A nanobody against a Yersiniaceae plasmid stabilization system protein

The surface this nanobody covers is mostly helical, with leucines and a methionine lying among acidic and small polar side chains. A loop histidine and a short stretch of strand complete the patch. It belongs to our target, a plasmid stabilization system protein from Yersiniaceae.

Target sequence: MSRYKIAREAQDDLFDIQRYSQAHWGKAQSDKYLSELSDLFSLLATHPDMGRPVSFHKDLFRFPHQHHVAYFLTTPAGLIFIAIMHKSRSPADTLSMRLHEPEASYQVMLQD

Starting nanobody: QVQLQESGGGLVQAGGSLRLSCAASGSGFSVPNMGWYRQAPGKQRELVAAISSSGIIYYANSVKGRFTISRDNAANTVYLQMNSLKPEDTAVYYCNVLVKTSRGERYIYWGQGTQVTVSS

Co-folded model of the target and the binder:
Amino acid sequence: MSRYKIAREAQDDLFDIQRYSQAHWGKAQSDKYLSELSDLFSLLATHPDMGRPVSFHKDLFRFPHQHHVAYFLTTPAGLIFIAIMHKSRSPADTLSMRLHEPEASYQVMLQD
Amino acid sequence: QVQLQESGGGLVQAGGSLRLSCAASGSGFSVPNMGWYRQAPGKQRELVAAISSSGIIYYANSVKGRFTISRDNAANTVYLQMNSLKPEDTAVYYCNVLVKTSRGERYIYWGQGTQVTVSS
């Protein structure tokens, strides 16, 4: 059964996205966008092959949704989302730093 | 408890069209994710298209512009409209669904497969 986790830094990314979107688009559109991101994570966990490889790491993949790109690792236990970054940002330094995070800091978002 | 009924496969000439459907029947569940895979002889099963209940859609590059996935949420039915078919599309097509029970349990179900054969 496919599962995913959201790393602490990616949870912080989602919080930042929620605050920004609520301030600039209003609560209704912010809620809709965050719900779409949640649906995307579930869809990717079901179908990891949707992701595009990120060349400097063999288990790292990306998938764009509107204004952001979700970055995730594939593991035998499921996906780990390590960043959700605005599509205009250069990801390399952020991803390099986050790839060294201990897995014990990750939160399980779905269960079998 | 969940039963999948696939239909719509068959033999078609290149350039033709087929429409696959897959209905998930039963009670006490929702179907957040639905999709289509295919497997040609001697090849690995590959994802063709996927759709979430909120309408997020994915297509494999080999089928973009030719295939359209859609779903009827009330009927828990997913469709794959396949246009401009090529011999390379010949495969067994499987529907795939993620089911979520009222208790939050998640299960992946696969259809039995339906043969699509595209002759030149």

All the complexes here are models, and every binding outcome is predicted from them, not measured. Numbering runs sequentially along each chain and follows no antibody scheme.

At the start, the binder's CDR2 lays Ile56 against target Glu36, Asp39, Leu40, Leu43 and His65, and Tyr58 against target Met50 and Phe63. From CDR1, Asn33 hydrogen bonds to target Ser42 and Thr46, while the binder's Tyr37, Leu47 and Ala50 gather around target His47.

Putting glycine in place of Ala50 and histidine in place of Ser54 in the binder produces far looser predicted binding than the starting design. Ala50 rests against target His47, and Ser54 hydrogen bonds to target Asp39. The mutant has no reliable docking, so its new contacts are unknown. Losing a methyl group could matter, as could fitting a ring where a hydroxyl sits, but we cannot separate the two.

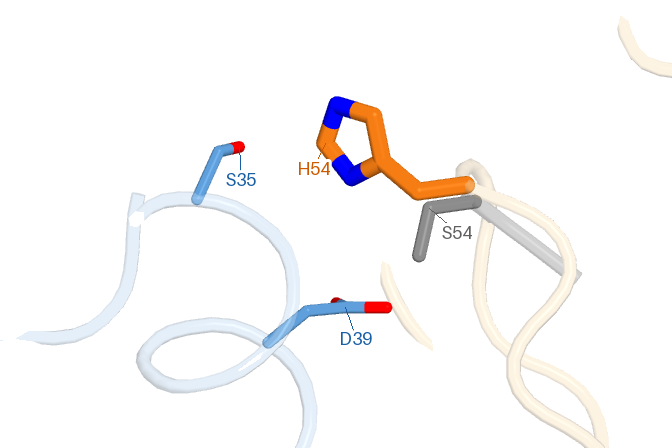
Histidine in place of binder Ser54, with the old side chain gray, the new one orange, and target Ser35 and Asp39 blue. Only one of the repeated predictions is pictured each time, with dashes for its possible hydrogen bonds; the text follows the consensus of the predictions, so the two can differ.

Next is the binder carrying valine in place of Asn33 and glutamate in place of Ser52, which is predicted to fall far short of the starting design. It finds no convincing position on the target. Valine cannot make the asparagine's hydrogen bonds to target Ser42 and Thr46, and glutamate would turn a small residue touching target Leu43 into a charged one near target Asp39. Either could be responsible.

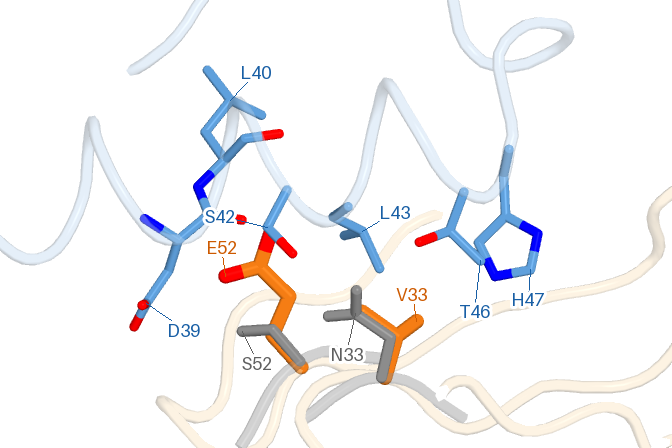
Valine in place of binder Asn33 and glutamate in place of Ser52, laid onto the earlier pose, with target Asp39, Leu40, Ser42, Leu43, Thr46 and His47.

The mutant with proline in place of Tyr58 and phenylalanine in place of Tyr107 is expected to bind far less avidly than the starting design. Its placement is too uncertain to read contacts from. I suspect the proline, which removes the ring lying on target Met50 and Phe63 and constrains the backbone, whereas binder Tyr107 has no lasting contact to lose. Neither is tested alone, though.

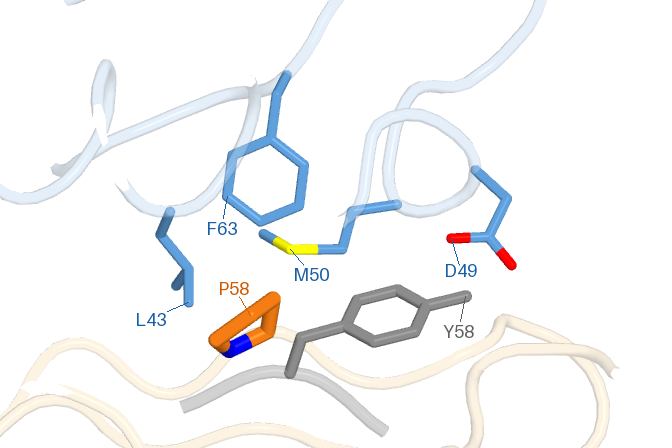
Proline in place of binder Tyr58, with target Leu43, Asp49, Met50 and Phe63.

Lysine in place of binder Ser53 gives tighter predicted binding than the starting design. Neither side chain holds a contact with the target, although binder Arg106 in CDR3 gains a hydrogen bond to target Ser42. A positive charge may suit this acidic neighbourhood at a distance, but the local contacts do not explain the gain. Lys53 is carried forward.

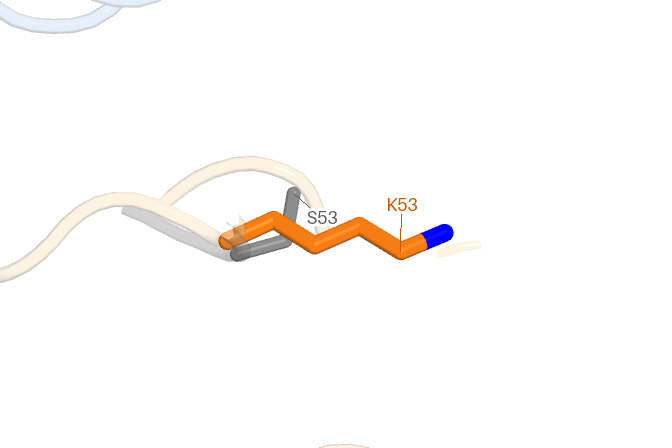
Lysine in place of binder Ser53, with no target residue near enough to draw.

With histidine in place of Asn33 and valine in place of Ile56, the binder underperforms the best design so far in computed binding. The histidine hydrogen bonds to target Ser42 and the backbone of Leu43, but gives up the bond to Thr46. The shorter valine keeps target Glu36, Leu40 and His65 while losing Asp39 and Leu43. Nearby, binder Ala50 trades target His47 for Leu43, so the cost may be spread over several positions.

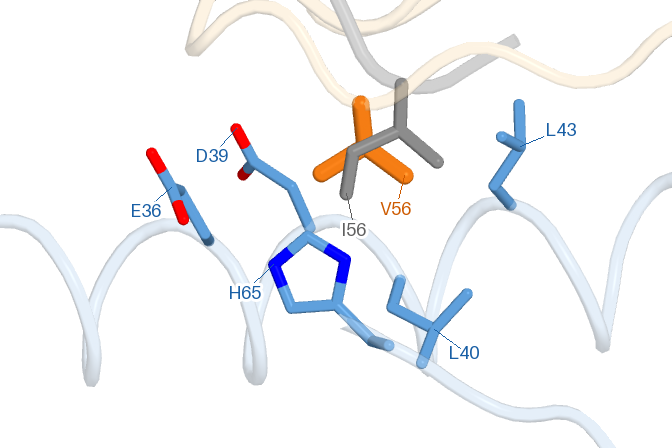
Valine in place of binder Ile56, with target Glu36, Asp39, Leu40, Leu43 and His65.

The mutant with valine in place of Leu98 is predicted to bind less avidly than the best design so far. This CDR3 leucine only grazes target Ser2, Ser42 and Thr46, and valine brushes Thr46 alone. Binder Asn33 and Arg106 both lose hydrogen bonding to target Ser42, though Arg106 now touches target Asp112. A shorter side chain, branched close to the backbone, may support this edge less well.

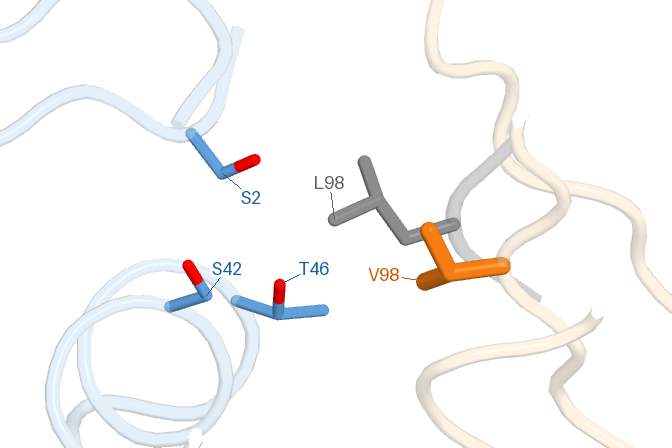
Valine in place of binder Leu98, with target Ser2, Ser42 and Thr46.

Threonine in place of binder Ile56, compared with the best design so far, produces much looser modelled binding. Isoleucine spans target Glu36, Asp39, Leu40, Leu43 and His65, while threonine reaches only Leu40. Binder Arg106 also loses its bond to target Ser42 and sits near the like charge of target Arg3. Threonine keeps the branching, so the likely trouble is less hydrocarbon and a hydroxyl facing a greasy patch.

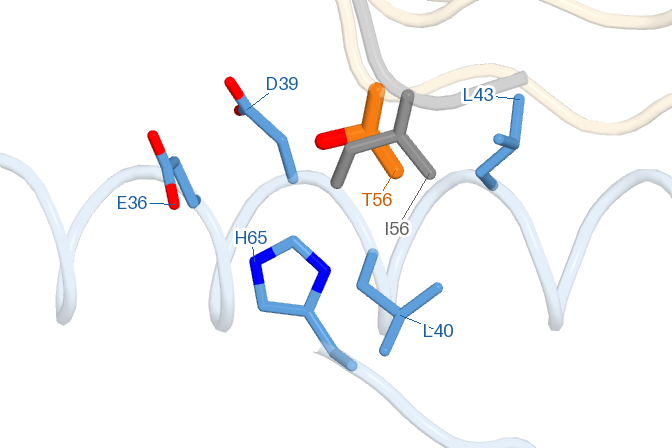
Threonine in place of binder Ile56, with target Glu36, Asp39, Leu40, Leu43 and His65.

The binder carrying leucine in place of Ile56 is predicted to underperform the best design so far. Leucine stays against target Asp39 and Leu40 but lets go of Glu36, Leu43 and His65. These side chains are isomers, equal in size and similarly hydrophobic, which suggests that this patch also cares where the branch falls.

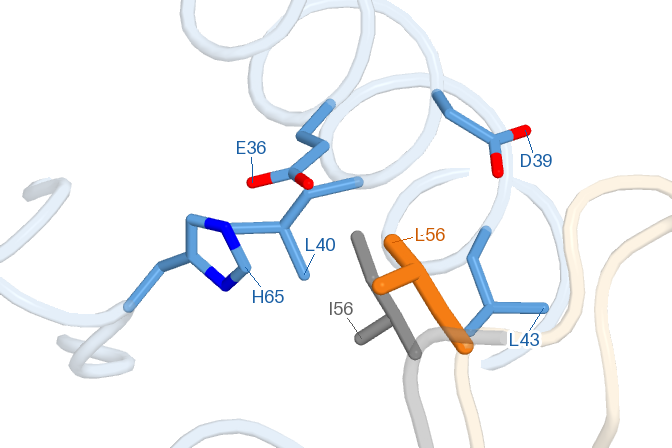
Leucine in place of binder Ile56, with target Glu36, Asp39, Leu40, Leu43 and His65.

The mutant with isoleucine in place of Val31 and threonine in place of Ile108 is expected to bind more avidly than the best design so far. Position 31 has no persistent target contact before or after, and threonine gives up a faint touch on target Ser2 and Thr46. Elsewhere, binder Lys100 gains a hydrogen bond to the backbone of target Asp112, and binder Leu47 leaves target Asp49. The benefit may be indirect, through the set of the loops, and cannot be assigned to either replacement. Both are kept.

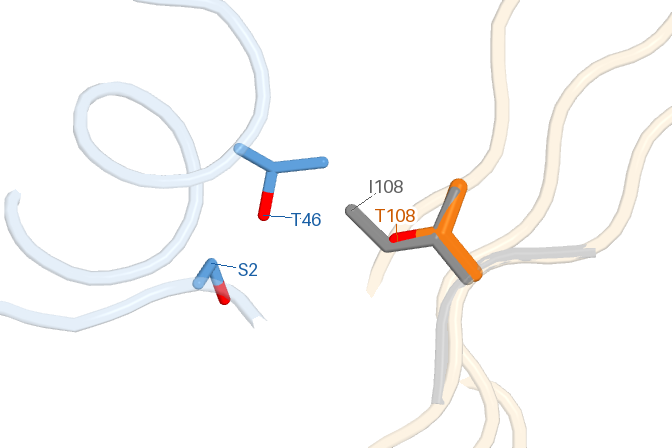
Threonine in place of binder Ile108, with target Ser2 and Thr46.

Phenylalanine in place of binder Asn33 yields far looser predicted binding than the best design so far. The ring lies against target Asp39, Leu40 and Leu43, but the hydrogen bond to target Thr46 is gone and the whole binder shifts. Binder Ala50 comes off target His47, and binder Ser54 and Ile56 lose their holds on target Asp39. The added hydrophobic contact apparently does not repay what the ring displaces.

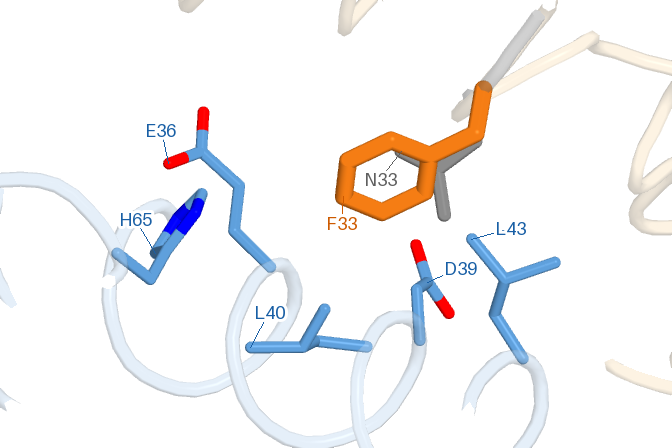
Phenylalanine in place of binder Asn33, the old binder laid onto the new pose, with target Glu36, Asp39, Leu40, Leu43 and His65.

Now take the binder with leucine in place of Ile51 and phenylalanine in place of Asn96, which falls far below the best design so far in computed binding. Ile51 just brushes target Leu43, as Asn96 does target Thr46 and His47, and the mutant gives no trustworthy complex. Such light contacts explain little, although crowding by the ring or disturbed packing within the nanobody is possible.

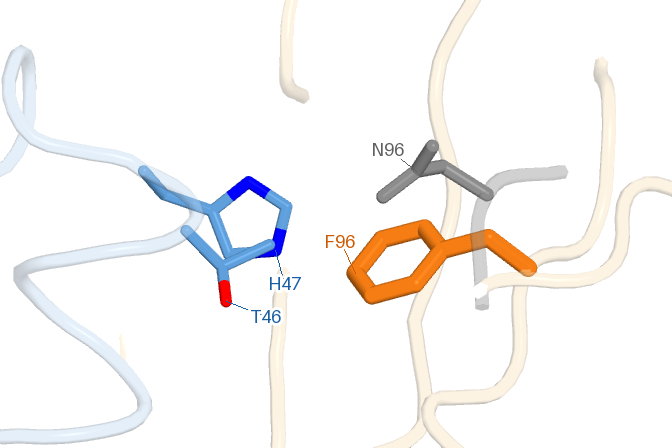
Phenylalanine in place of binder Asn96, with target Thr46 and His47.

The mutant with serine in place of Ala50 and proline in place of Arg106 is predicted to bind far less avidly than the best design so far. No dependable binding mode emerges. Arg106 hydrogen bonds to target Ser42 and the backbone of target Gln111, which proline's side chain cannot do, and serine adds a hydroxyl where a methyl meets target His47. Both could contribute.

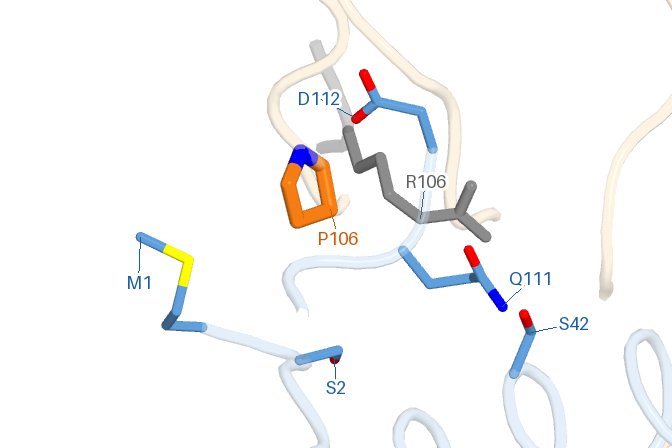
Proline in place of binder Arg106, with target Met1, Ser2, Ser42, Gln111 and Asp112.

Glutamate in place of Ile56 and phenylalanine in place of Tyr58 together produce much looser modelled binding than the best design so far. The glutamate hydrogen bonds to target His65, but abandons target Asp39, Leu40 and Leu43 and brings its charge up against target Glu36. Phenylalanine keeps target Met50 and adds Phe63, while binder Lys100 loses its bond to target Asp112. Repulsion and lost packing make the glutamate the likelier cause, though the pairing leaves that unproven.

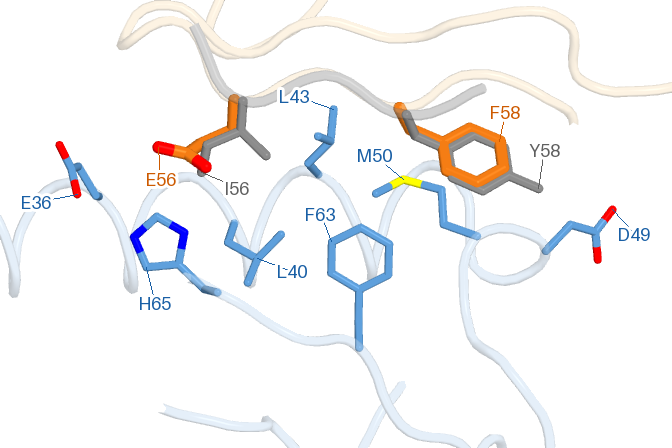
Glutamate in place of binder Ile56 and phenylalanine in place of Tyr58, with target Glu36, Leu40, Leu43, Asp49, Met50, Phe63 and His65.

Carrying isoleucine in place of Ala50 and leucine in place of Ile56, the binder is predicted to trail the best design so far by a wide margin. It cannot be placed on the target with any certainty. Leucine at 56 is already unfavourable alone in an earlier background, and isoleucine may be too bulky for the spot where alanine meets target His47.

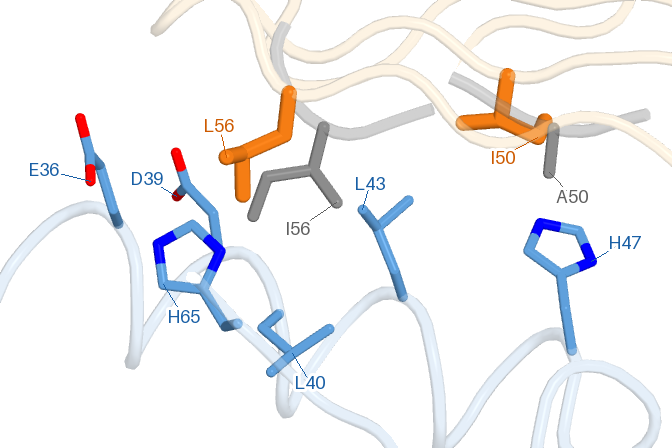
Isoleucine in place of binder Ala50 and leucine in place of Ile56, with target Glu36, Asp39, Leu40, Leu43, His47 and His65.

The mutant with asparagine in place of Leu98 is expected to bind more avidly than the best design so far. Where leucine skims target Ser2, Ser42 and Thr46, asparagine settles against Thr46. Binder Asn33 gains a hydrogen bond to target His47, although binder Lys100 loses its bond to target Asp112 and binder Arg106 its packing against target Gln111. Unlike valine, asparagine roughly preserves leucine's reach and shape, and its amide may better suit these polar surroundings. Asn98 stays.

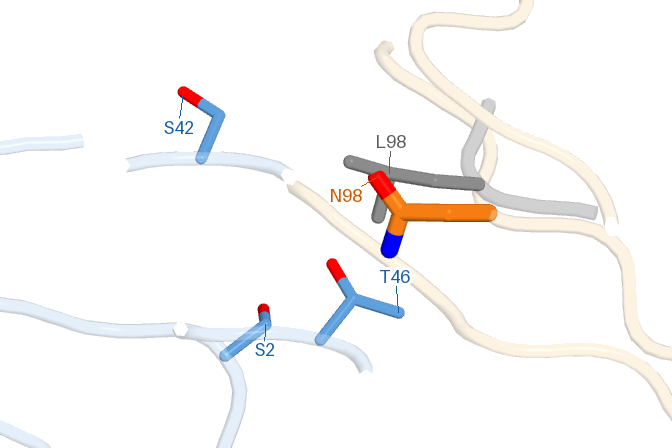
Asparagine in place of binder Leu98, with target Ser2, Ser42 and Thr46.

Isoleucine in place of Pro32 and serine in place of Met34 give tighter predicted binding than the best design so far. Their own contacts stay marginal, with position 32 near target Asp39 and position 34 near target His47. However, the backbone of binder Lys53 now hydrogen bonds to target Asp39, binder Ser54 rests against that aspartate, and binder Arg106 returns to target Gln111, while binder Leu47 leaves target His47. Changing the flanks of Asn33 may let the loops reseat, and both replacements are carried forward with their shares unknown.

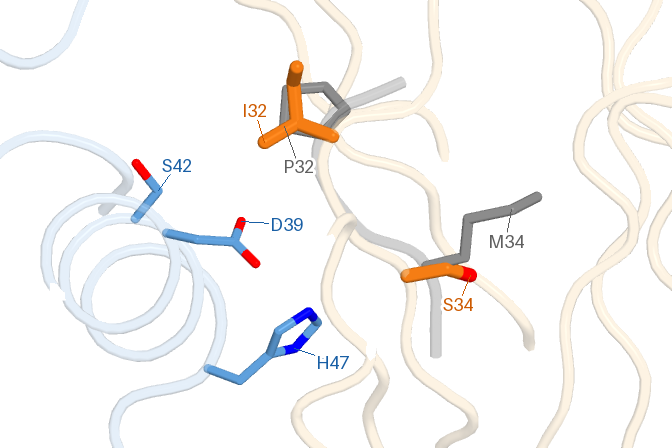
Isoleucine in place of binder Pro32 and serine in place of Met34, with target Asp39, Ser42 and His47.

The best design overall is this one: QVQLQESGGGLVQAGGSLRLSCAASGSGFSIINSGWYRQAPGKQRELVAAISKSGIIYYANSVKGRFTISRDNAANTVYLQMNSLKPEDTAVYYCNVNVKTSRGERYTYWGQGTQVTVSS

It carries Ile31, Ile32, Ser34, Lys53, Asn98 and Thr108. Its interface is modelled with confidence, and it is predicted to bind far better than the starting nanobody.

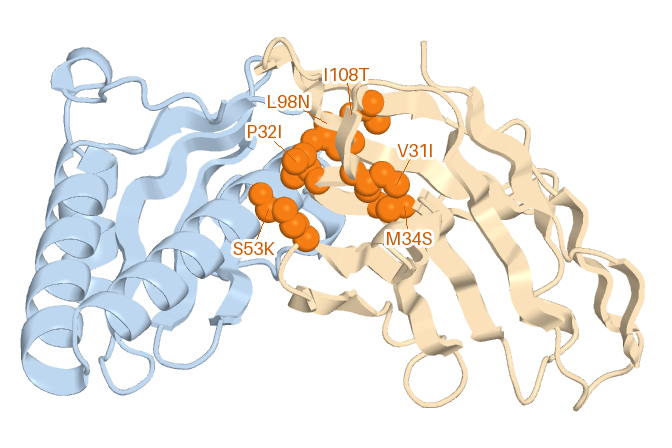
The whole final complex, with the target pale blue, the binder pale orange, and side chains that differ from the start as orange spheres.

For this target, the predictions favor keeping the central contacts and adjusting their surroundings, since every retained replacement falls at a position that initially has little or no target contact. At binder position 56 they favor isoleucine, whose shape and hydrophobicity seem to suit target Leu40, Leu43 and His65. At 33 they favor a compact hydrogen bonder, asparagine, facing target Thr46 and His47. Single replacements also support asparagine at 98 and lysine at 53.

Other preferences rest on the modelled contacts or on paired replacements. Binder Tyr37 and a small Ala50 hold target His47, the hydroxyls of binder Ser52 and Ser54 suit target Asp39, and an aromatic ring at binder position 58 covers target Met50. The binder's long, basic Lys100 and Arg106 meet the target's tail at Gln111 and Asp112, with Lys100 forming a salt bridge to the aspartate. The predictions argue against a polar or differently branched side chain at 56 and a bulky ring at 33. More tentatively, they disfavor acidic residues near target Glu36 and Asp39, changes at binder position 50, extra bulk at 96, and proline at 58 or 106.